# Editing a nanobody against a bacterial GIY-YIG domain-containing protein

Target, a bacterial GIY-YIG domain-containing protein: MFYTYVLRSRKNQKLYYGYTNNLEKRIVEHNSGKDDFTRHNGPWDLVYFEEFTLKTEALKQERFFKSGKGREYVRGKLNNFQIGE

Starting nanobody binder, numbered sequentially rather than by an antibody scheme: EVKLVESGGGLVQPGGSLRLSCAASGFTSSIYTIGWYRQTPGKQRDLVADIDSFDITNYGDSVKGRFTISRDNTKNTVYLQMNSLKPEDTAVYYCARLSLGPNYRRKYWGQGTQVTVSS

Nothing here has been assayed; all structures and effects on binding are a model's predictions.

1. The starting binder has no reliable placement on the target, so its Asn58 in CDR2 and Tyr104 in CDR3 have no assignable contacts. Is N58D+Y104M expected to be affinity-enhancing or affinity-reducing? Prediction: Expected to be reducing. The mutant cannot be placed reliably either, so contacts offer no explanation and neither edit can be singled out. The starting design remains the incumbent, the best so far.

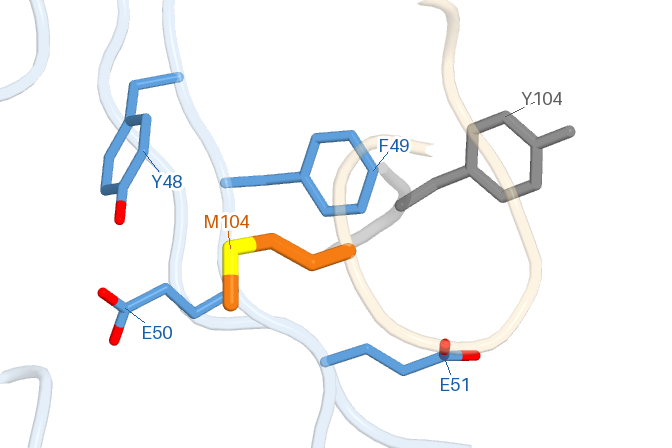
Y104M near target Tyr48, Phe49, Glu50 and Glu51, with the old binder overlaid on the new pose (old side chain gray, new orange, target residues blue). The close-ups each come from a single predicted structure, whose polar contacts are dashed; some don't hold up in repeat predictions, and the text doesn't count them.

2. Binder Asn103, in CDR3, likewise has no defined partner. Would the binder bind better or worse after N103G? Prediction: Better, and this mutant becomes the incumbent. A credible complex emerges, with the Gly103 backbone hydrogen-bonded to the backbone of target Phe49, a strand residue. Asparagine may be poorly suited to this strand-like pairing, so the gain could owe more to its removal than to glycine itself.

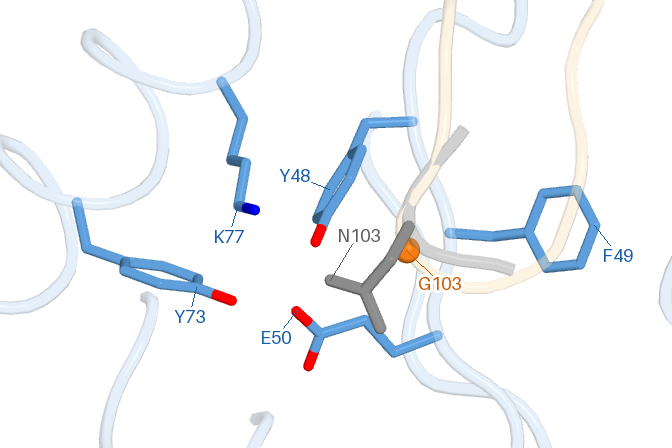
N103G with target Tyr48, Phe49, Glu50, Tyr73 and Lys77.

3. Next door in CDR3, binder Pro102 rests against target Phe49 and Glu51. Does P102K strengthen binding to the target? Prediction: No, binding gets much weaker, and the edit is dropped. Although lysine could in principle pair with a glutamate, the model loses any clear binding mode. Proline probably contributes both a compact nonpolar surface and a restraint on the loop's shape.

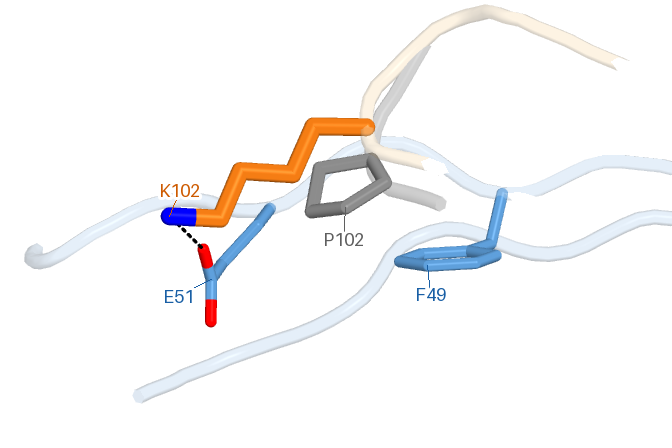
P102K beside target Phe49 and Glu51.

4. Binder Leu100, also in CDR3, lies on the target's strand residues Leu46, Val47 and Phe49. How is binding affected by L100R? Prediction: Very negatively, so Leu100 stays. The mutant has no dependable docking position, plausibly because burying arginine's charge against a hydrophobic patch costs hydration without supplying an opposite charge.

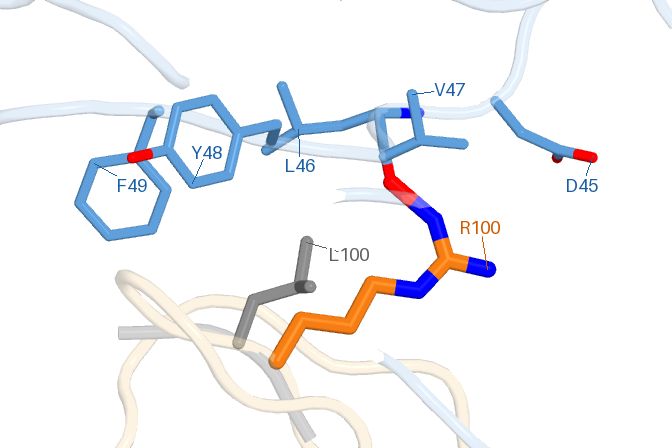
L100R along target residues Asp45 to Phe49.

5. The incumbent's Pro102 still meets target Phe49 and Glu51. Is P102F expected to raise or lower affinity? Prediction: Expected to lower it greatly, and the incumbent stands. No trustworthy interface remains. Since a nonpolar replacement fails as a charged one does, proline's shape or backbone constraint seems to matter more than hydrophobicity alone.

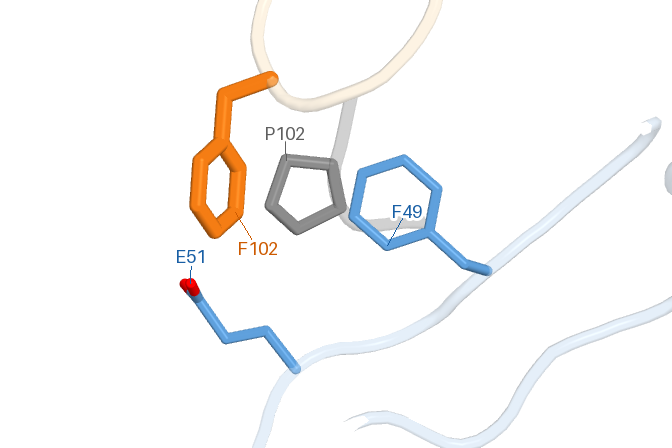
P102F overlaid on the earlier pose, with target Phe49 and Glu51.

6. In CDR2, binder Phe54 leans on Glu24 and Ile27 of a target helix. Would the binder bind better or worse after F54Y? Prediction: Worse, apparently, so Phe54 is kept. The binder's placement becomes uncertain. Tyrosine adds only a hydroxyl, which suggests that this site has little tolerance for extra polarity or length at the ring's tip.

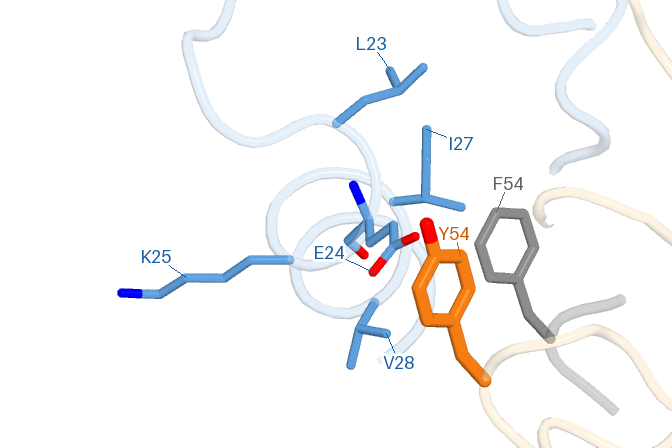
F54Y among target Leu23, Glu24, Lys25, Ile27 and Val28.

7. Binder Asn58, in CDR2, now sits against target Arg10. Does N58H strengthen binding? Prediction: Yes, it strengthens binding, making N103G+N58H the incumbent. His58 keeps the Arg10 contact and also reaches target Pro43. Its flat, polar ring probably spans these two loop residues better than the smaller amide can.

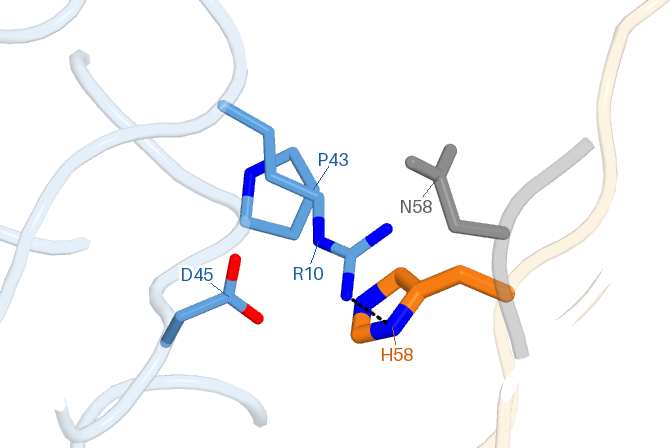
N58H with target Arg10, Pro43 and Asp45.

8. Binder Leu100 continues to cover target Leu46, Val47 and Phe49. How is binding affected by L100Y? Prediction: Negatively, by a wide margin, and the edit is discarded. The model cannot settle on a complex. Tyrosine and arginine are both larger and more polar than leucine, so the patch appears to prefer a modest aliphatic side chain.

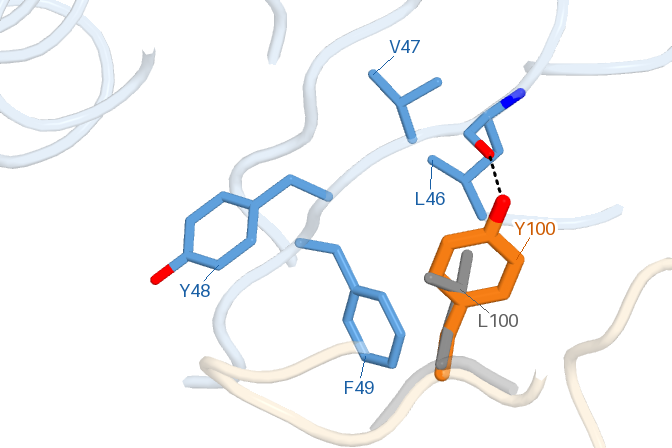
L100Y against target Leu46, Val47, Tyr48 and Phe49.

9. Binder Ile31, in CDR1, contacts target Phe49. Binder Arg105, in CDR3, hydrogen-bonds to the backbones of target Val47 and Leu78 and lies against Leu78, though close to the like charge of target Arg8. Is I31T+R105N expected to enhance or reduce affinity? Prediction: Expected to reduce it sharply, so neither edit is kept. No contacts can be assigned with confidence. Threonine offers less nonpolar surface, and asparagine may be too short to bridge those backbone groups, but their effects cannot be separated.

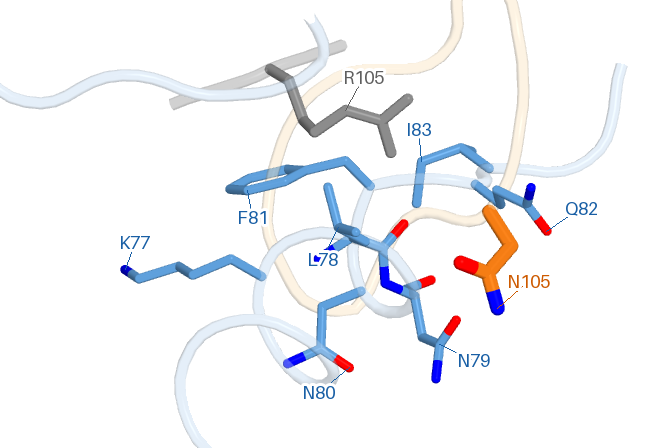
R105N overlaid on the earlier pose, with target residues Lys77 to Ile83.

10. Binder Leu98, early in CDR3, has no consistent contact with the target. Would the binder bind better or worse after L98F? Prediction: Neither, it should be similar, and the incumbent retains leucine. Phe98 does reach target Phe81, but this added aromatic contact apparently brings no net benefit.

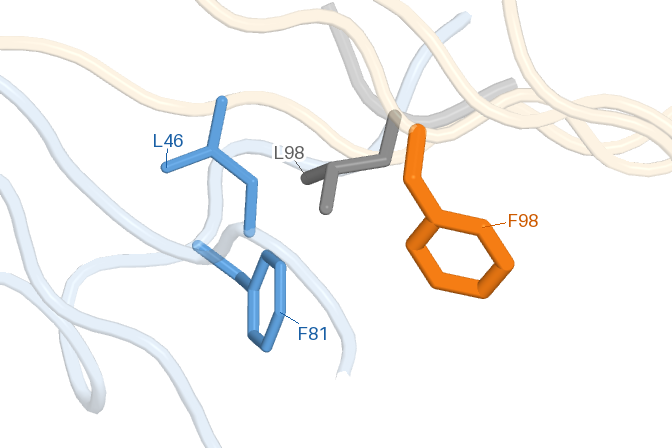
L98F with target Leu46 and Phe81.

11. In CDR2, binder Asp50 forms a salt bridge with target Arg10, while binder Ile56 only grazes target Ile27, Val28 and Asn31. Does D50P+I56L strengthen binding? Prediction: No, binding gets far weaker, and both edits are left behind. The binder has no convincing position on the target. Proline cannot make the salt bridge and may distort the backbone, making it the likelier cause, although I56L is not tested alone.

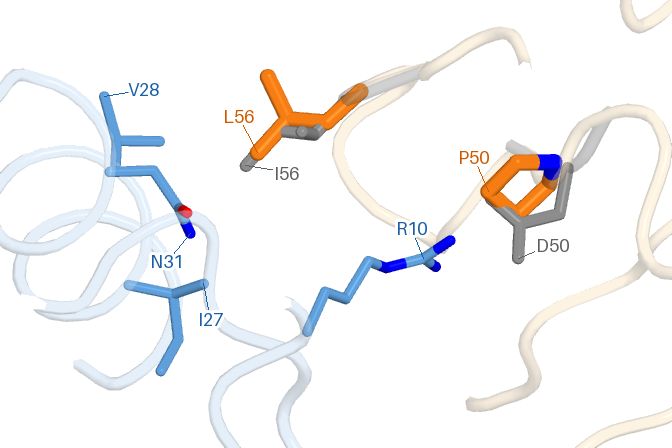
D50P+I56L overlaid on the earlier pose, with target Arg10, Ile27, Val28 and Asn31.

12. In the current incumbent, Phe54 touches target Leu46 as well as Glu24 and Ile27. How is binding affected by F54D? Prediction: Very negatively, leaving the incumbent unchanged. The modelled interface is no longer dependable. Aspartate gives up the ring's nonpolar surface and may also be repelled by target Glu24.

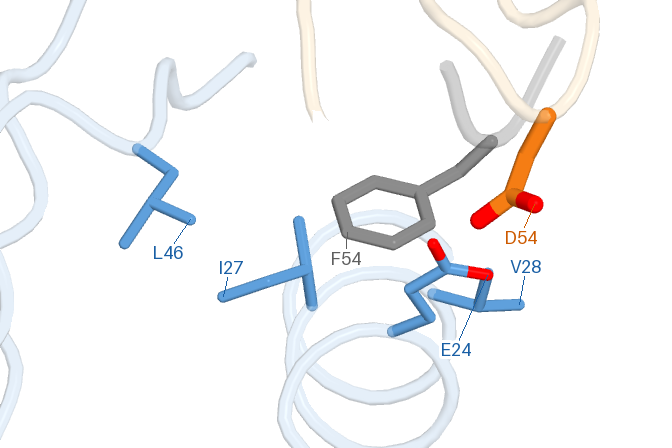
F54D among target Glu24, Ile27, Val28 and Leu46.

13. Binder Pro102 sits on target Phe49 and Glu51, and binder Arg105 bonds to the target backbone at Val47 and Leu78. Is P102I+R105F expected to be affinity-enhancing or affinity-reducing? Prediction: Expected to be strongly reducing, so the pair is rejected. No clear bound arrangement is found. Either edit could be responsible, since isoleucine lacks proline's ring constraint and phenylalanine's side chain cannot donate arginine's hydrogen bonds.

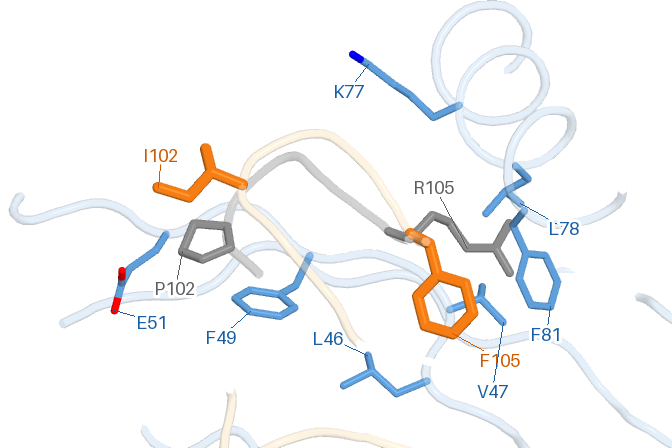
P102I+R105F with target Val47, Phe49, Glu51, Lys77, Leu78 and Phe81.

14. Binder Tyr104 makes only glancing contact with target Tyr48. Would the binder bind better or worse after Y104F? Prediction: Neither, binding should be much the same, and the edit is not adopted. Phe104 brushes the same target residue just as lightly, suggesting that the hydroxyl contributes little.

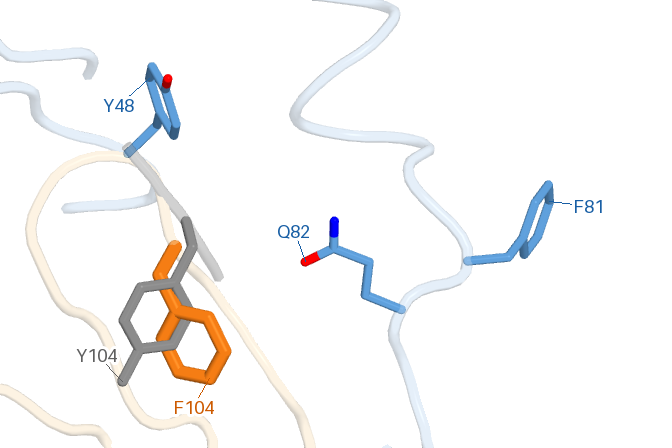
Y104F near target Tyr48, Phe81 and Gln82.

15. Binder Tyr104 still skims target Tyr48, and binder Arg106, also in CDR3, has no regular partner. Does Y104R+R106F strengthen binding? Prediction: Yes, it strengthens binding greatly, and both edits join the incumbent. Arg104 contacts target Gln82, while Phe106 lies along target Gln82, Ile83, Gly84 and Glu85. In CDR1, binder Thr28 and Ser29 also gain hydrogen bonds to Glu85. The pair may hold the target's C-terminal tail where CDR1 can reach it, though neither edit can take the credit alone.

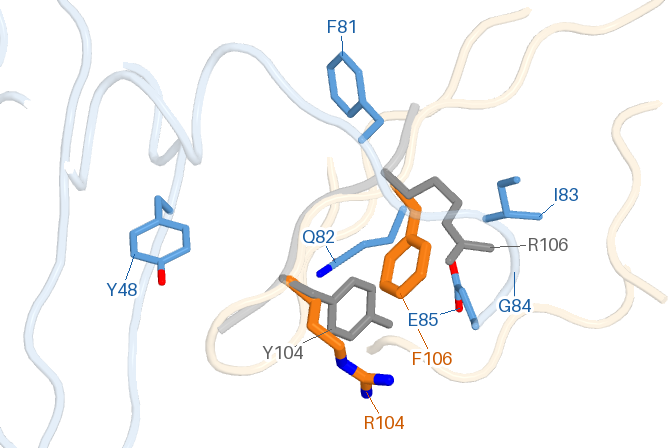
Y104R+R106F with target Tyr48 and residues Phe81 to Glu85.

16. Binder Phe54 nestles among target Glu24, Ile27 and Leu46, and binder Lys107, in CDR3, rests on target Phe81. How is binding affected by F54H+K107F? Prediction: Negatively, and severely so; the incumbent holds. The mutant's placement is too uncertain to read contacts from. A penalty for histidine would fit the other polar replacements of Phe54, but K107F may contribute too.

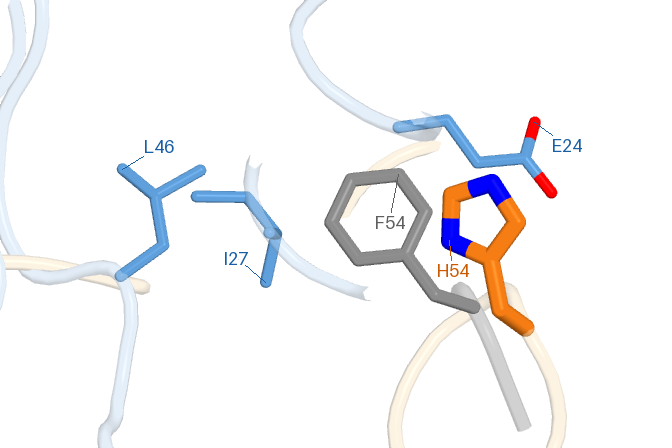
F54H overlaid on the earlier pose, with target Glu24, Ile27 and Leu46.

17. Binder Gly103 pairs with target Phe49 through their backbones. Is G103F expected to raise or lower affinity? Prediction: Expected to do neither, so glycine stays. Phe103 preserves the hydrogen bond and adds contacts with target Glu50 and Phe52. There is evidently room for a large side chain, and the backbone pairing seems more important than the extra packing.

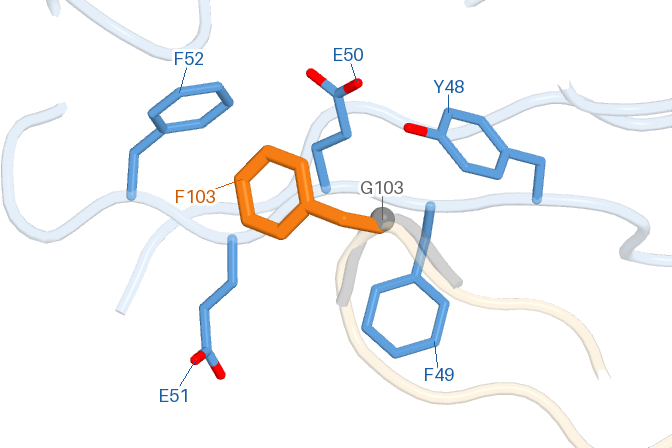
G103F along target residues Tyr48 to Phe52.

18. Binder Thr28, in CDR1, hydrogen-bonds to target Glu85, while binder Pro102 remains against target Phe49 and Glu51. Would the binder bind better or worse after T28Y+P102L? Prediction: Much worse, apparently, and neither edit is carried forward. The complex cannot be modelled with confidence. Losing proline fits the earlier results at that position, although tyrosine might also disturb the bonds to the target's tail.

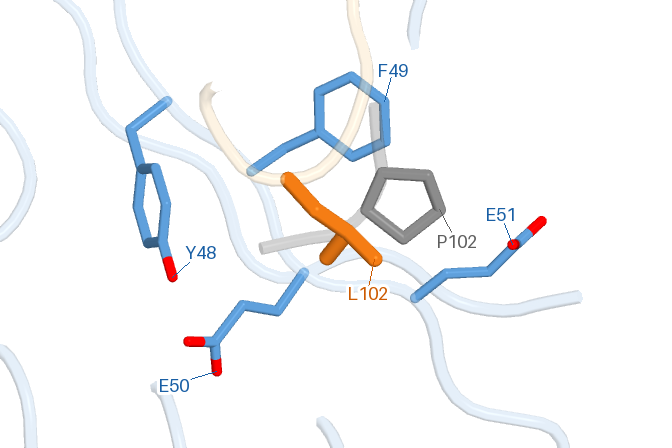
P102L beside target Tyr48, Phe49, Glu50 and Glu51.

The best design overall carries N58H+N103G+Y104R+R106F. It has a confidently modelled interface and is predicted to bind far better than the starting nanobody.

Its sequence: EVKLVESGGGLVQPGGSLRLSCAASGFTSSIYTIGWYRQTPGKQRDLVADIDSFDITHYGDSVKGRFTISRDNTKNTVYLQMNSLKPEDTAVYYCARLSLGPGRRFKYWGQGTQVTVSS

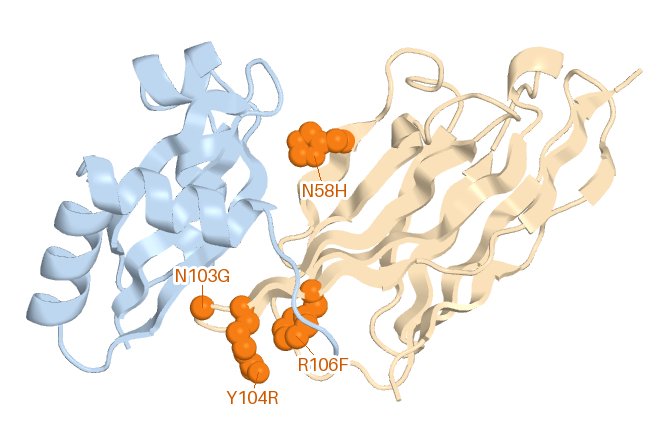
The whole final complex, with the target pale blue, the binder pale orange and the side chains that differ from the start as orange spheres.

Against this target, the predictions favor a CDR3 fitted to the strand running from Leu46 to Glu51. Binder Leu100 supplies a medium-sized aliphatic side chain, Pro102 a compact, rigid ring, and position 103 a backbone hydrogen bond, which glycine or phenylalanine can make. Binder Ile31 adds nonpolar contact with target Phe49. A long hydrogen-bond donor appears to suit binder position 105, where arginine reaches the target backbone at Val47, Lys77 and Leu78 despite nearby Arg8. Both Ile31 and Arg105 are changed only in double mutants, so their individual importance is less certain.

In CDR2, the predictions favor a nonpolar ring at position 54 against target Glu24, Ile27 and Leu46, and histidine at 58 against target Arg10 and Pro43. In the final complex, His58 also hydrogen-bonds to Arg10, alongside the salt bridge from binder Asp50. At the target's tail, they favor binder Arg104 and Phe106 together, with binder Thr28, Ser29, Ser99 and Tyr108 hydrogen-bonding to target Glu85, and binder Leu98 and Lys107 touching target Phe81.

The predictions argue against replacing binder Pro102, putting larger, more polar residues at 100, adding polarity at 54 or keeping asparagine at 103, and more tentatively against losing Asp50 or Arg105. They give no reward for extra aromatic contact at binder positions 98 or 103, so touching more of the target is not enough by itself to improve predicted binding.